# Editing a nanobody against ArdA

How can a binder cover exposed aromatic and aliphatic side chains when acidic groups sit right beside them? Oily surfaces gain from being buried, while carboxylates need water or a polar partner. One face of ArdA, an antirestriction protein from Enterococcaceae, posed this problem for a nanobody. All structures and binding outcomes here were computed from modelled interfaces, not measured.

Target sequence: MAGLTISIYVANLSQYKQGTTIGDWFELPVSWSNIEHRCQLNGVEEEYIILDYEAPFEISENENIDRLNRVAELFEEYASNEAMKYIPYLVNEMGVFETFEIAVEQIDDIHVYPDCKNFGDYAYVVFEEMGAVQGLPEIVRNNIDWDSVGYDIQASDGNIYQVDDVVIEVP

Starting nanobody: QVQLQESGGGLVQAGGSLRLSCKASGIISDISPMTWYRQAPGKERELVALIARRGGTYTVDSVKGRFTISRDNVQNTVYLEMNNLKPEDTAVYYCNANDPKGDPDYWGQGTQVTVSS

Predicted complex (target, then binder):
Amino acid sequence: MAGLTISIYVANLSQYKQGTTIGDWFELPVSWSNIEHRCQLNGVEEEYIILDYEAPFEISENENIDRLNRVAELFEEYASNEAMKYIPYLVNEMGVFETFEIAVEQIDDIHVYPDCKNFGDYAYVVFEEMGAVQGLPEIVRNNIDWDSVGYDIQASDGNIYQVDDVVIEVP
Amino acid sequence: QVQLQESGGGLVQAGGSLRLSCKASGIISDISPMTWYRQAPGKERELVALIARRGGTYTVDSVKGRFTISRDNVQNTVYLEMNNLKPEDTAVYYCNANDPKGDPDYWGQGTQVTVSS
Repeated sequence: MAGLTISIYVANLSQYKQGTTIGDWFELPVSWSNIEHRCQLNGVEEEYIILDYEAPFEISENENIDRLNRVAELFEEYASNEAMKYIPYLVNEMGVFETFEIAVEQIDDIHVYPDCKNFGDYAYVVFEEMGAVQGLPEIVRNNIDWDSVGYDIQASDGNIYQVDDVVIEVP
Repeated sequence: QVQLQESGGGLVQAGGSLRLSCKASGIISDISPMTWYRQAPGKERELVALIARRGGTYTVDSVKGRFTISRDNVQNTVYLEMNNLKPEDTAVYYCNANDPKGDPDYWGQGTQVTVSS
């Protein structure tokens, strides 16, 4: 699975205002000096404009590139974490985290439970891992209503989300 | 190769409205910011507004709140809605398409907007 990446098309704003495009694509993270050289941002009018991008979030034309570099560094650092592919869902669709930075900085506290088509599957896995049911007689264990347990867990705290065939537990 | 055709210019009284259109033909297939510039007699050409492929916009302060740029990717057309027009908005308005791979920009022929007091 490809990790999350950020690329931006940056142009010299002063020149662009006069109808001249001096700009280039940059895969982030990128040094400011590289941007300065390729966009000729050496004068008093050292403003840039972001004319296009490829990223998992919207980028405004005047966005801070240092912030984008930090997010791109986080994406690289945690690229192998199983939760990374769900970060866009948690931020963009569910609003669990306000920003991608916040979500990725807490990624080690985001837990993905595979093979969970519903919250009952999640409840079964969690209580089995805890060992909470192993001391119960078989007749009791075989009659646990896991769907009801999973529903109650979700309803009480709301820190679990079901998508595809997984349940995601957030901090 | 891209060809740009502006339309919608004309004579309008101050406070009035116009809608400029810029229809692109040919290949702006992948990514191209589209930009409106204007040039008044005796002045240098200046940026008015731009719209990125993904819909982000930039509008210069002098027309912010009065002009709105939008893009129809199905018809490959960019619009400039101009409201509360002032005599200082009088200019030839040009449409520009930027190719982010560094190919030369494409320019339309321009359309005259004249705002009478």

Residues are numbered sequentially along each chain, without an antibody numbering scheme. At the start, the nanobody's framework lay against ArdA's Tyr16, Lys17 and Gly19. Its CDR2 loop reached the target strand from Leu51 to Glu54, and CDR3 met the target's Tyr9, Thr21 and Trp25. Each round edited the working design, the best so far.

1. I31E+R54E changed Ile31 in CDR1, which had no steady contact, and Arg54 in CDR2, which formed a salt bridge with ArdA's Glu54 and both packed against its Tyr53 and hydrogen-bonded to that residue's backbone. The variant ranked far lower and had no reliable pose. Reversing a charge beside a target carboxylate probably replaced attraction with repulsion.

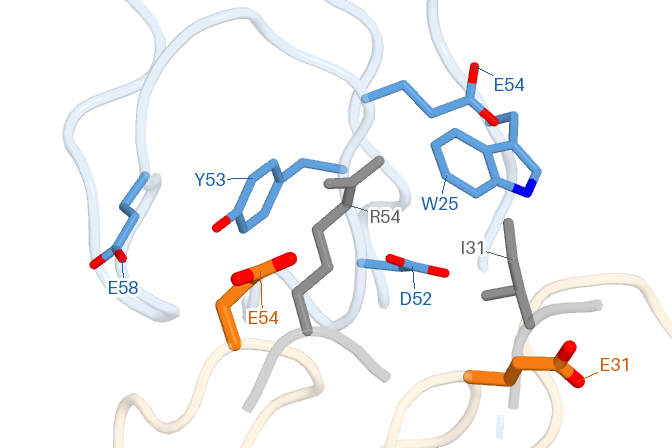
R54E and I31E near ArdA's Asp52, Tyr53 and Glu54, with old side chains gray, new ones orange and target residues blue. Dashes in these pictures mark polar contacts in a single prediction; the text follows the consensus of the predictions, so the two can differ.

2. I31L+A52P+R53H revisited Ile31 and altered two CDR2 residues: Ala52, which grazed ArdA's Leu51, and Arg53, which paired with its Asp52 and Glu54. Predicted affinity was lower, and the docking was uncertain. A mostly neutral histidine would be a poor substitute in those salt bridges, and proline may have distorted the loop.

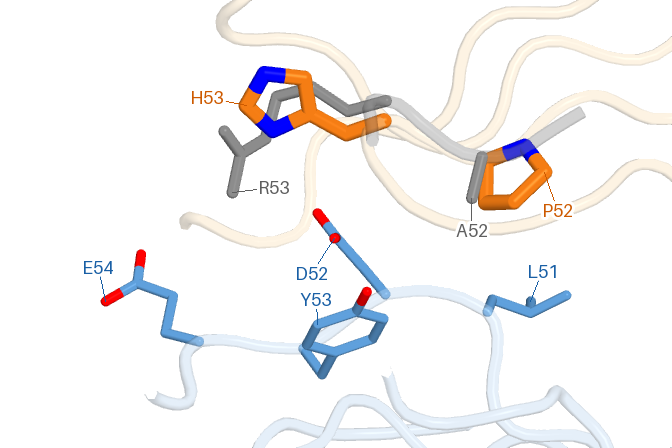
R53H and A52P beside ArdA's Leu51, Asp52 and Glu54.

3. P33V+A52F+K101R touched all three loops. Pro33 rested on ArdA's Leu51, Ala52 just reached it, and Lys101 had no stable partner. This variant ranked higher and became the working design. Val33 stayed on Leu51, Phe52 packed against the target's Leu51 and Glu61, and Arg101 lay on its Trp25 while forming a salt bridge with Glu54. The nanobody's Ser32 also gained a hydrogen bond to Asp52, although its Leu50 and Tyr58 lost some packing. Extra hydrophobic cover and a new charge pair plausibly shared the credit.

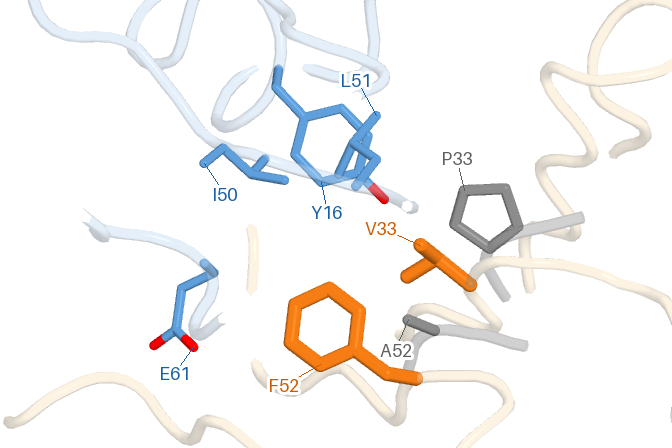
A52F and P33V with ArdA's Tyr16, Leu51 and Glu61.

4. R53Y+P100D replaced Arg53, now paired with ArdA's Asp52 alone, and Pro100, which sat against its Tyr9. The edits were predicted to weaken binding greatly, and no dependable pose emerged. Removing a cation while adding an anion likely suited this acidic surface badly.

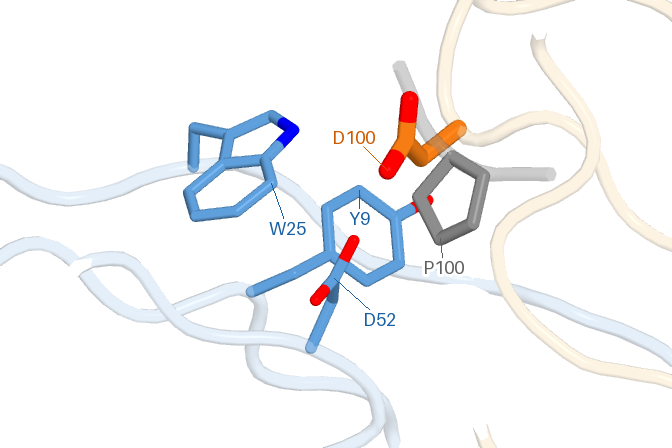
P100D near ArdA's Tyr9, Trp25 and Asp52.

5. F52W+N98D enlarged Phe52, which lay on the target's Leu51 and Glu61, and put a charge on Asn98, which hydrogen-bonded to its Thr21. The result ranked far worse, with no settled placement. Tryptophan may have been too large, or aspartate too costly to bury.

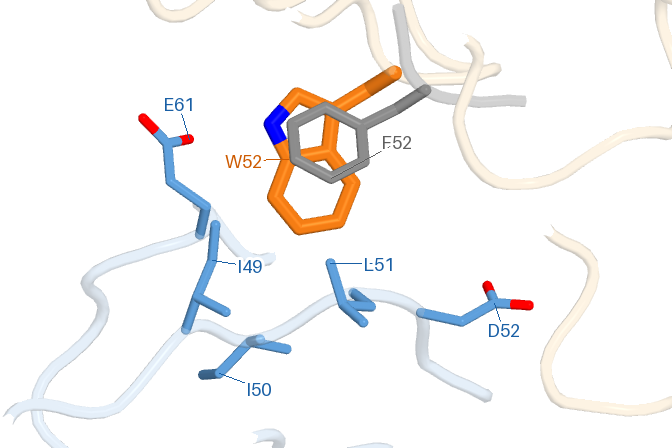
F52W beside ArdA's Leu51 and Glu61.

6. V33P+R53N+Y58S restored the original proline in place of Val33, on ArdA's Leu51. It also replaced Arg53, a partner of Asp52, and Tyr58, which brushed Glu61. Predicted affinity was much lower, and the complex could not be modelled convincingly. Since the starting design had accommodated proline, the missing salt bridge or tyrosine ring seemed the likelier cause.

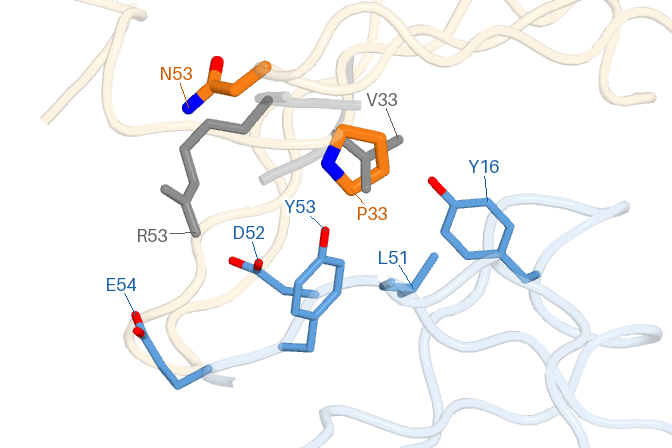
R53N and V33P, laid onto the earlier pose, near ArdA's Leu51 and Asp52.

7. R54P+R101F exchanged two arginines. Arg54 held ArdA's Asp52 and Tyr53, while Arg101 held its Trp25 and Glu54. The variant ranked far lower and lacked a credible pose. Neither replacement could form a salt bridge, so the target's acids presumably lost two partners at once.

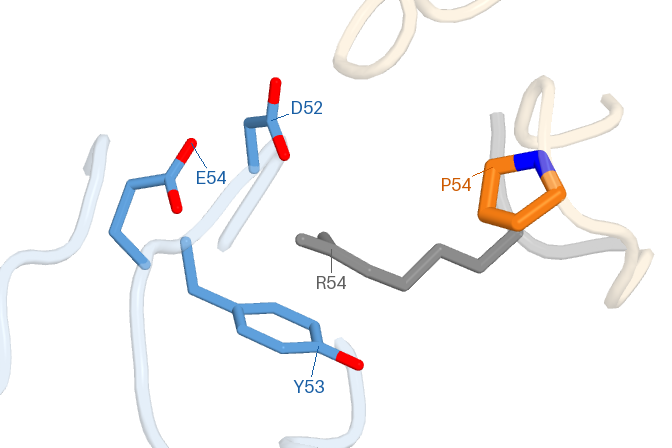
R54P, laid onto the earlier pose, beside ArdA's Asp52, Tyr53 and Glu54.

8. S32Y+T35F+R101W placed aromatic rings at three positions. Ser32 had hydrogen-bonded to ArdA's Asp52, Thr35 had done so to its Tyr16, and Arg101 had spanned Trp25 and Glu54. Binding was predicted to weaken sharply, with the orientation unresolved. The rings may have crowded the interface while displacing its polar bonds.

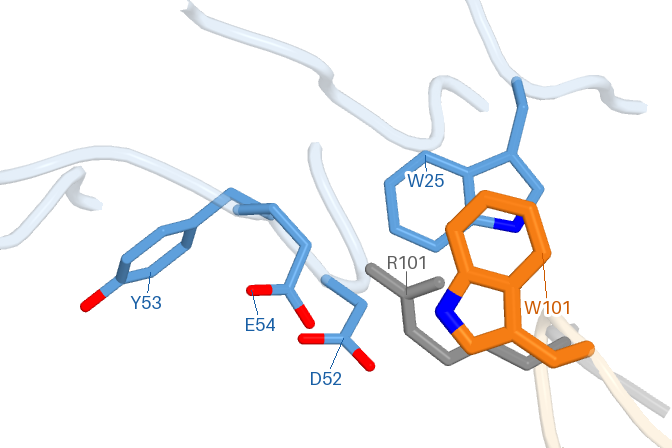
R101W, laid onto the earlier pose, near ArdA's Trp25 and Glu54.

9. V33Q+R54Y+R101K changed the valine on the target's Leu51, the arginine on its Asp52 and Tyr53, and the arginine on its Trp25 and Glu54. This combination ranked much worse and gave no trustworthy complex. Tyrosine lacked the charge to pair with Asp52, and lysine had made no steady contact at position 101 in the starting design. Either could have contributed.

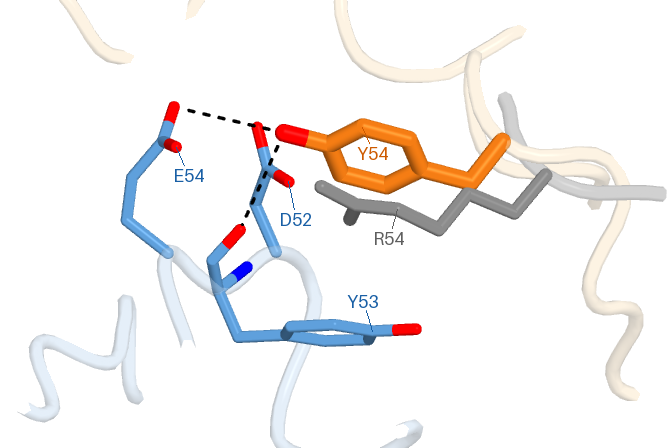
R54Y beside ArdA's Asp52, Tyr53 and Glu54.

10. S32F+L50W enlarged Ser32, hydrogen-bonded to ArdA's Asp52, and Leu50, which only skimmed its Tyr16 and Ile49. Predicted affinity fell far below that of the working design, and the pose was uncertain. Phenylalanine had no hydroxyl to offer, and leucine's light contact did not necessarily mean there was room for tryptophan.

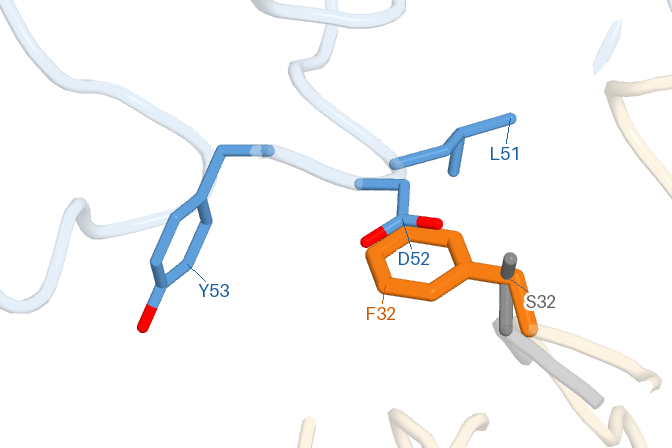
S32F near ArdA's Leu51, Asp52 and Tyr53.

11. V33M+R101K+D105G altered Val33, on the target's Leu51, Arg101, on its Trp25 and Glu54, and Asp105, which grazed its Gly19 and Thr21. The variant ranked far lower, without a well-defined pose. Lysine kept the charge but lacked the flat guanidinium group that suits an aromatic neighbor. Methionine's length or glycine's flexibility could also have mattered.

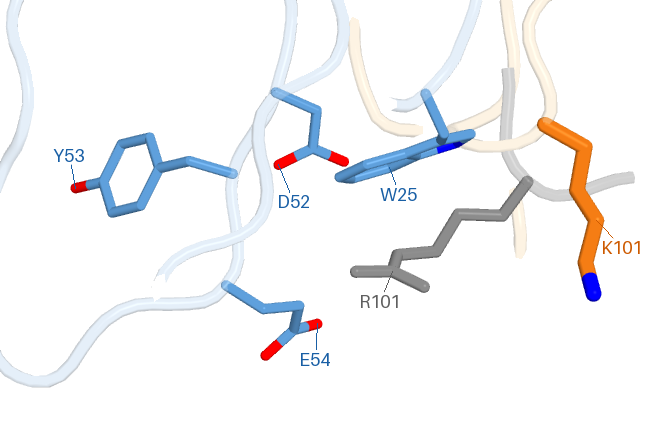
R101K, laid onto the earlier pose, beside ArdA's Trp25 and Glu54.

12. R53Y+D105N removed the charges of Arg53, paired with ArdA's Asp52, and Asp105, in light contact with its Gly19 and Thr21. It ranked worse. Tyr53 of the nanobody found no steady partner, and Asn105 barely reached Thr21. Arg101 gained a salt bridge to Asp52 but stopped packing on Trp25, perhaps an incomplete compensation. Because a pose survived here with R53Y, P100D looked the more disruptive edit in round 4.

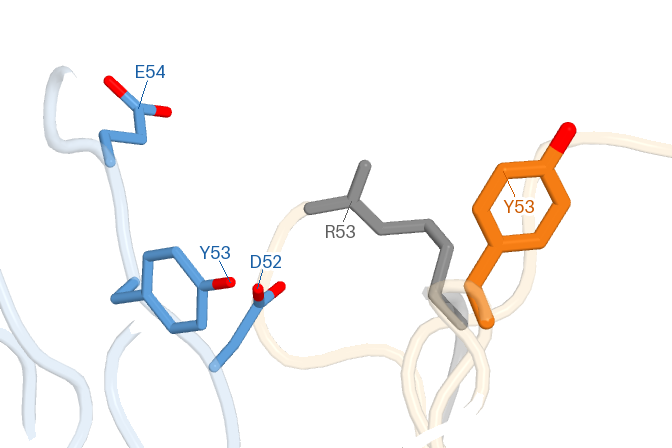
R53Y near ArdA's Asp52, Tyr53 and Glu54.

13. T35F+N98Y replaced two small polar residues, hydrogen-bonded to the target's Tyr16 and Thr21 respectively. Predicted affinity was far lower, and no convincing arrangement appeared. Two added rings may have overfilled the space, though their separate effects remained unknown.

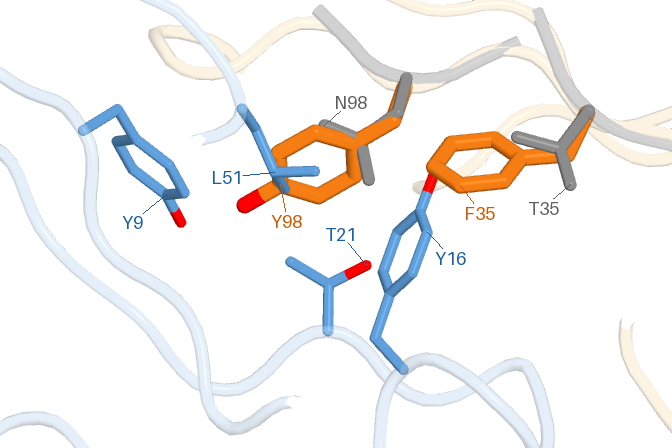
N98Y and T35F, laid onto the earlier pose, near ArdA's Tyr16, Thr21 and Leu51.

14. D30G+N98L changed Asp30 in CDR1, which had no steady contact, and Asn98, the hydrogen-bond partner of ArdA's Thr21. The pair was predicted to strengthen binding and was carried forward. Gly30 remained free of steady contacts, while Leu98 packed against both Thr21 and Leu51. The nanobody's Ser32 shifted its hydrogen bond from Asp52 to the backbone of Leu51, and Pro100 gained packing on Trp25 and Asp52. Leucine probably fitted this partly oily spot better, although losing an acid or loosening CDR1 may also have helped.

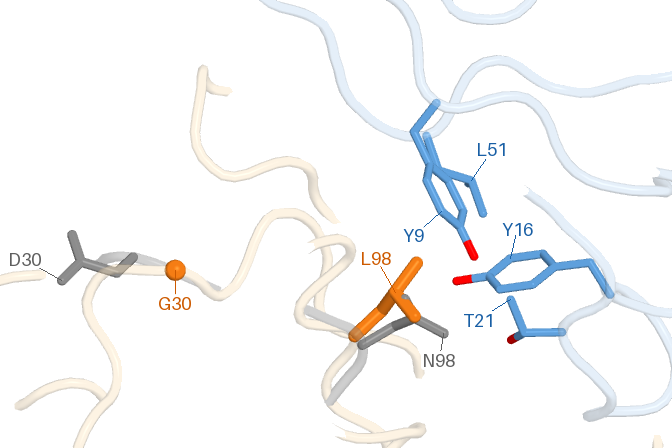
N98L and D30G with ArdA's Tyr9, Thr21 and Leu51.

15. P100L+G102R edited CDR3. Pro100 packed against ArdA's Tyr9, Trp25 and Asp52, with a backbone hydrogen bond to Trp25, while Gly102 had no regular partner. The variant ranked lower. Leu100 kept the backbone bond and Tyr9 contact, but traded packing on Trp25 and Asp52 for Leu51, and Arg102 found nothing steady. Leu98 lost its hold on Leu51, and Asp105 lost a hydrogen bond to Thr21. Proline's compact ring may have kept the loop seated.

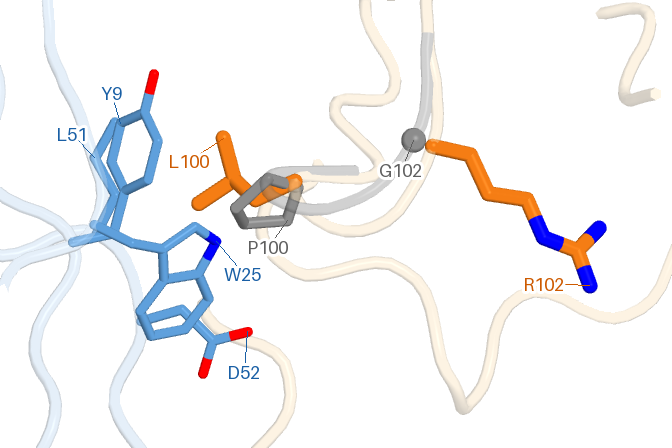
P100L and G102R near ArdA's Tyr9, Trp25, Leu51 and Asp52.

16. S32R+V33Y+F52Y enlarged three residues around the target's Leu51. Ser32 bonded to its backbone, Val33 now only brushed it and Tyr16, and Phe52 covered it and Glu61. The design ranked far worse and could not be placed with confidence. Crowding was a plausible cause, even with a new cation near Asp52.

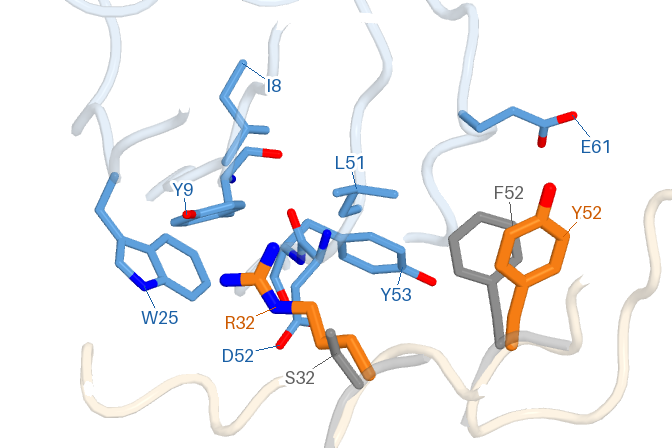
S32R and F52Y, laid onto the earlier pose, near ArdA's Leu51, Asp52 and Glu61.

17. V33N+R54V+D105Y replaced Val33, lightly touching ArdA's Tyr16 and Leu51, Arg54, engaged with its Asp52 and Tyr53, and Asp105, hydrogen-bonded to its Thr21. Predicted affinity dropped steeply, leaving no reliable pose. Valine lacked arginine's reach and charge, a likely cost alongside the other two changes.

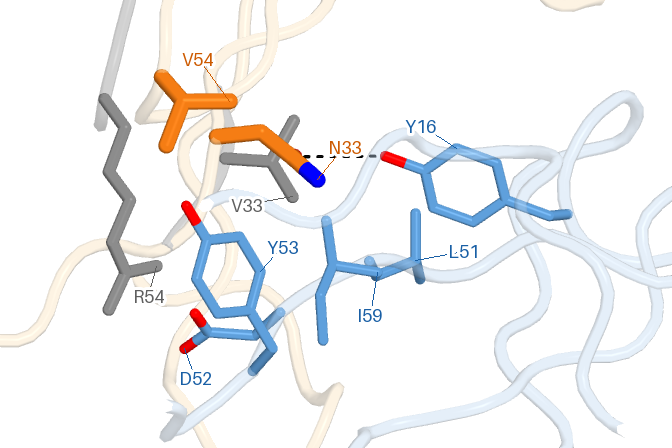
R54V and V33N near ArdA's Tyr16, Leu51, Asp52 and Tyr53.

The best design came from round 14 and carried D30G+P33V+A52F+N98L+K101R. It ranked far higher than the start, with a moderately confident predicted interface.

Final nanobody: QVQLQESGGGLVQAGGSLRLSCKASGIISGISVMTWYRQAPGKERELVALIFRRGGTYTVDSVKGRFTISRDNVQNTVYLEMNNLKPEDTAVYYCNALDPRGDPDYWGQGTQVTVSS

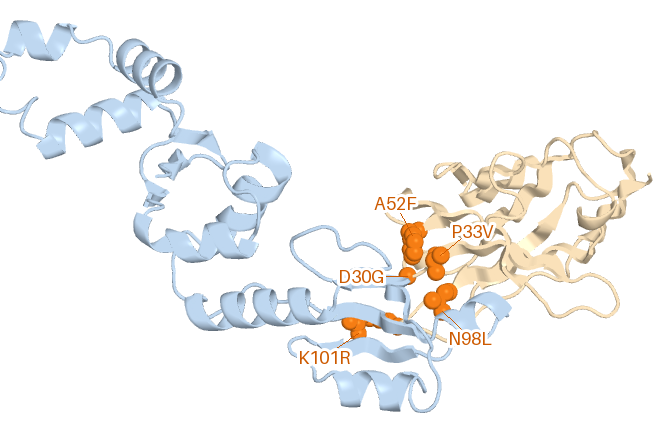
The final complex, with ArdA pale blue, the nanobody pale orange and side chains that differ from the start as orange spheres.

No edit was tried alone, so the preferences at individual positions remain inferences. The predictions favored hydrophobic cover of moderate size around ArdA's Leu51, supplied by the nanobody's Phe52 and Leu98, with Pro100 against the target's Tyr9 and Trp25. For the neighboring acids they favored arginine: the nanobody's Arg53 and Arg54 paired with Asp52, while Arg101 paired with Glu54 and lay on Trp25.

Small polar residues completed the modelled interface, with the nanobody's Ser32 bonding to the backbone of Leu51, Thr35 to Tyr16 and Asp105 to Thr21. Its framework residues Tyr37, Leu47 and Trp107, never edited, held the target's Tyr16, Lys17 and Gly19.

The predictions disfavored variants that removed any of those three arginines, added acids at the interface, or forced large rings into nanobody positions 32, 33, 35, 50 or 98. What they favored was a close-fitting hydrophobic center, bordered by positive charges that could reach a specific carboxylate.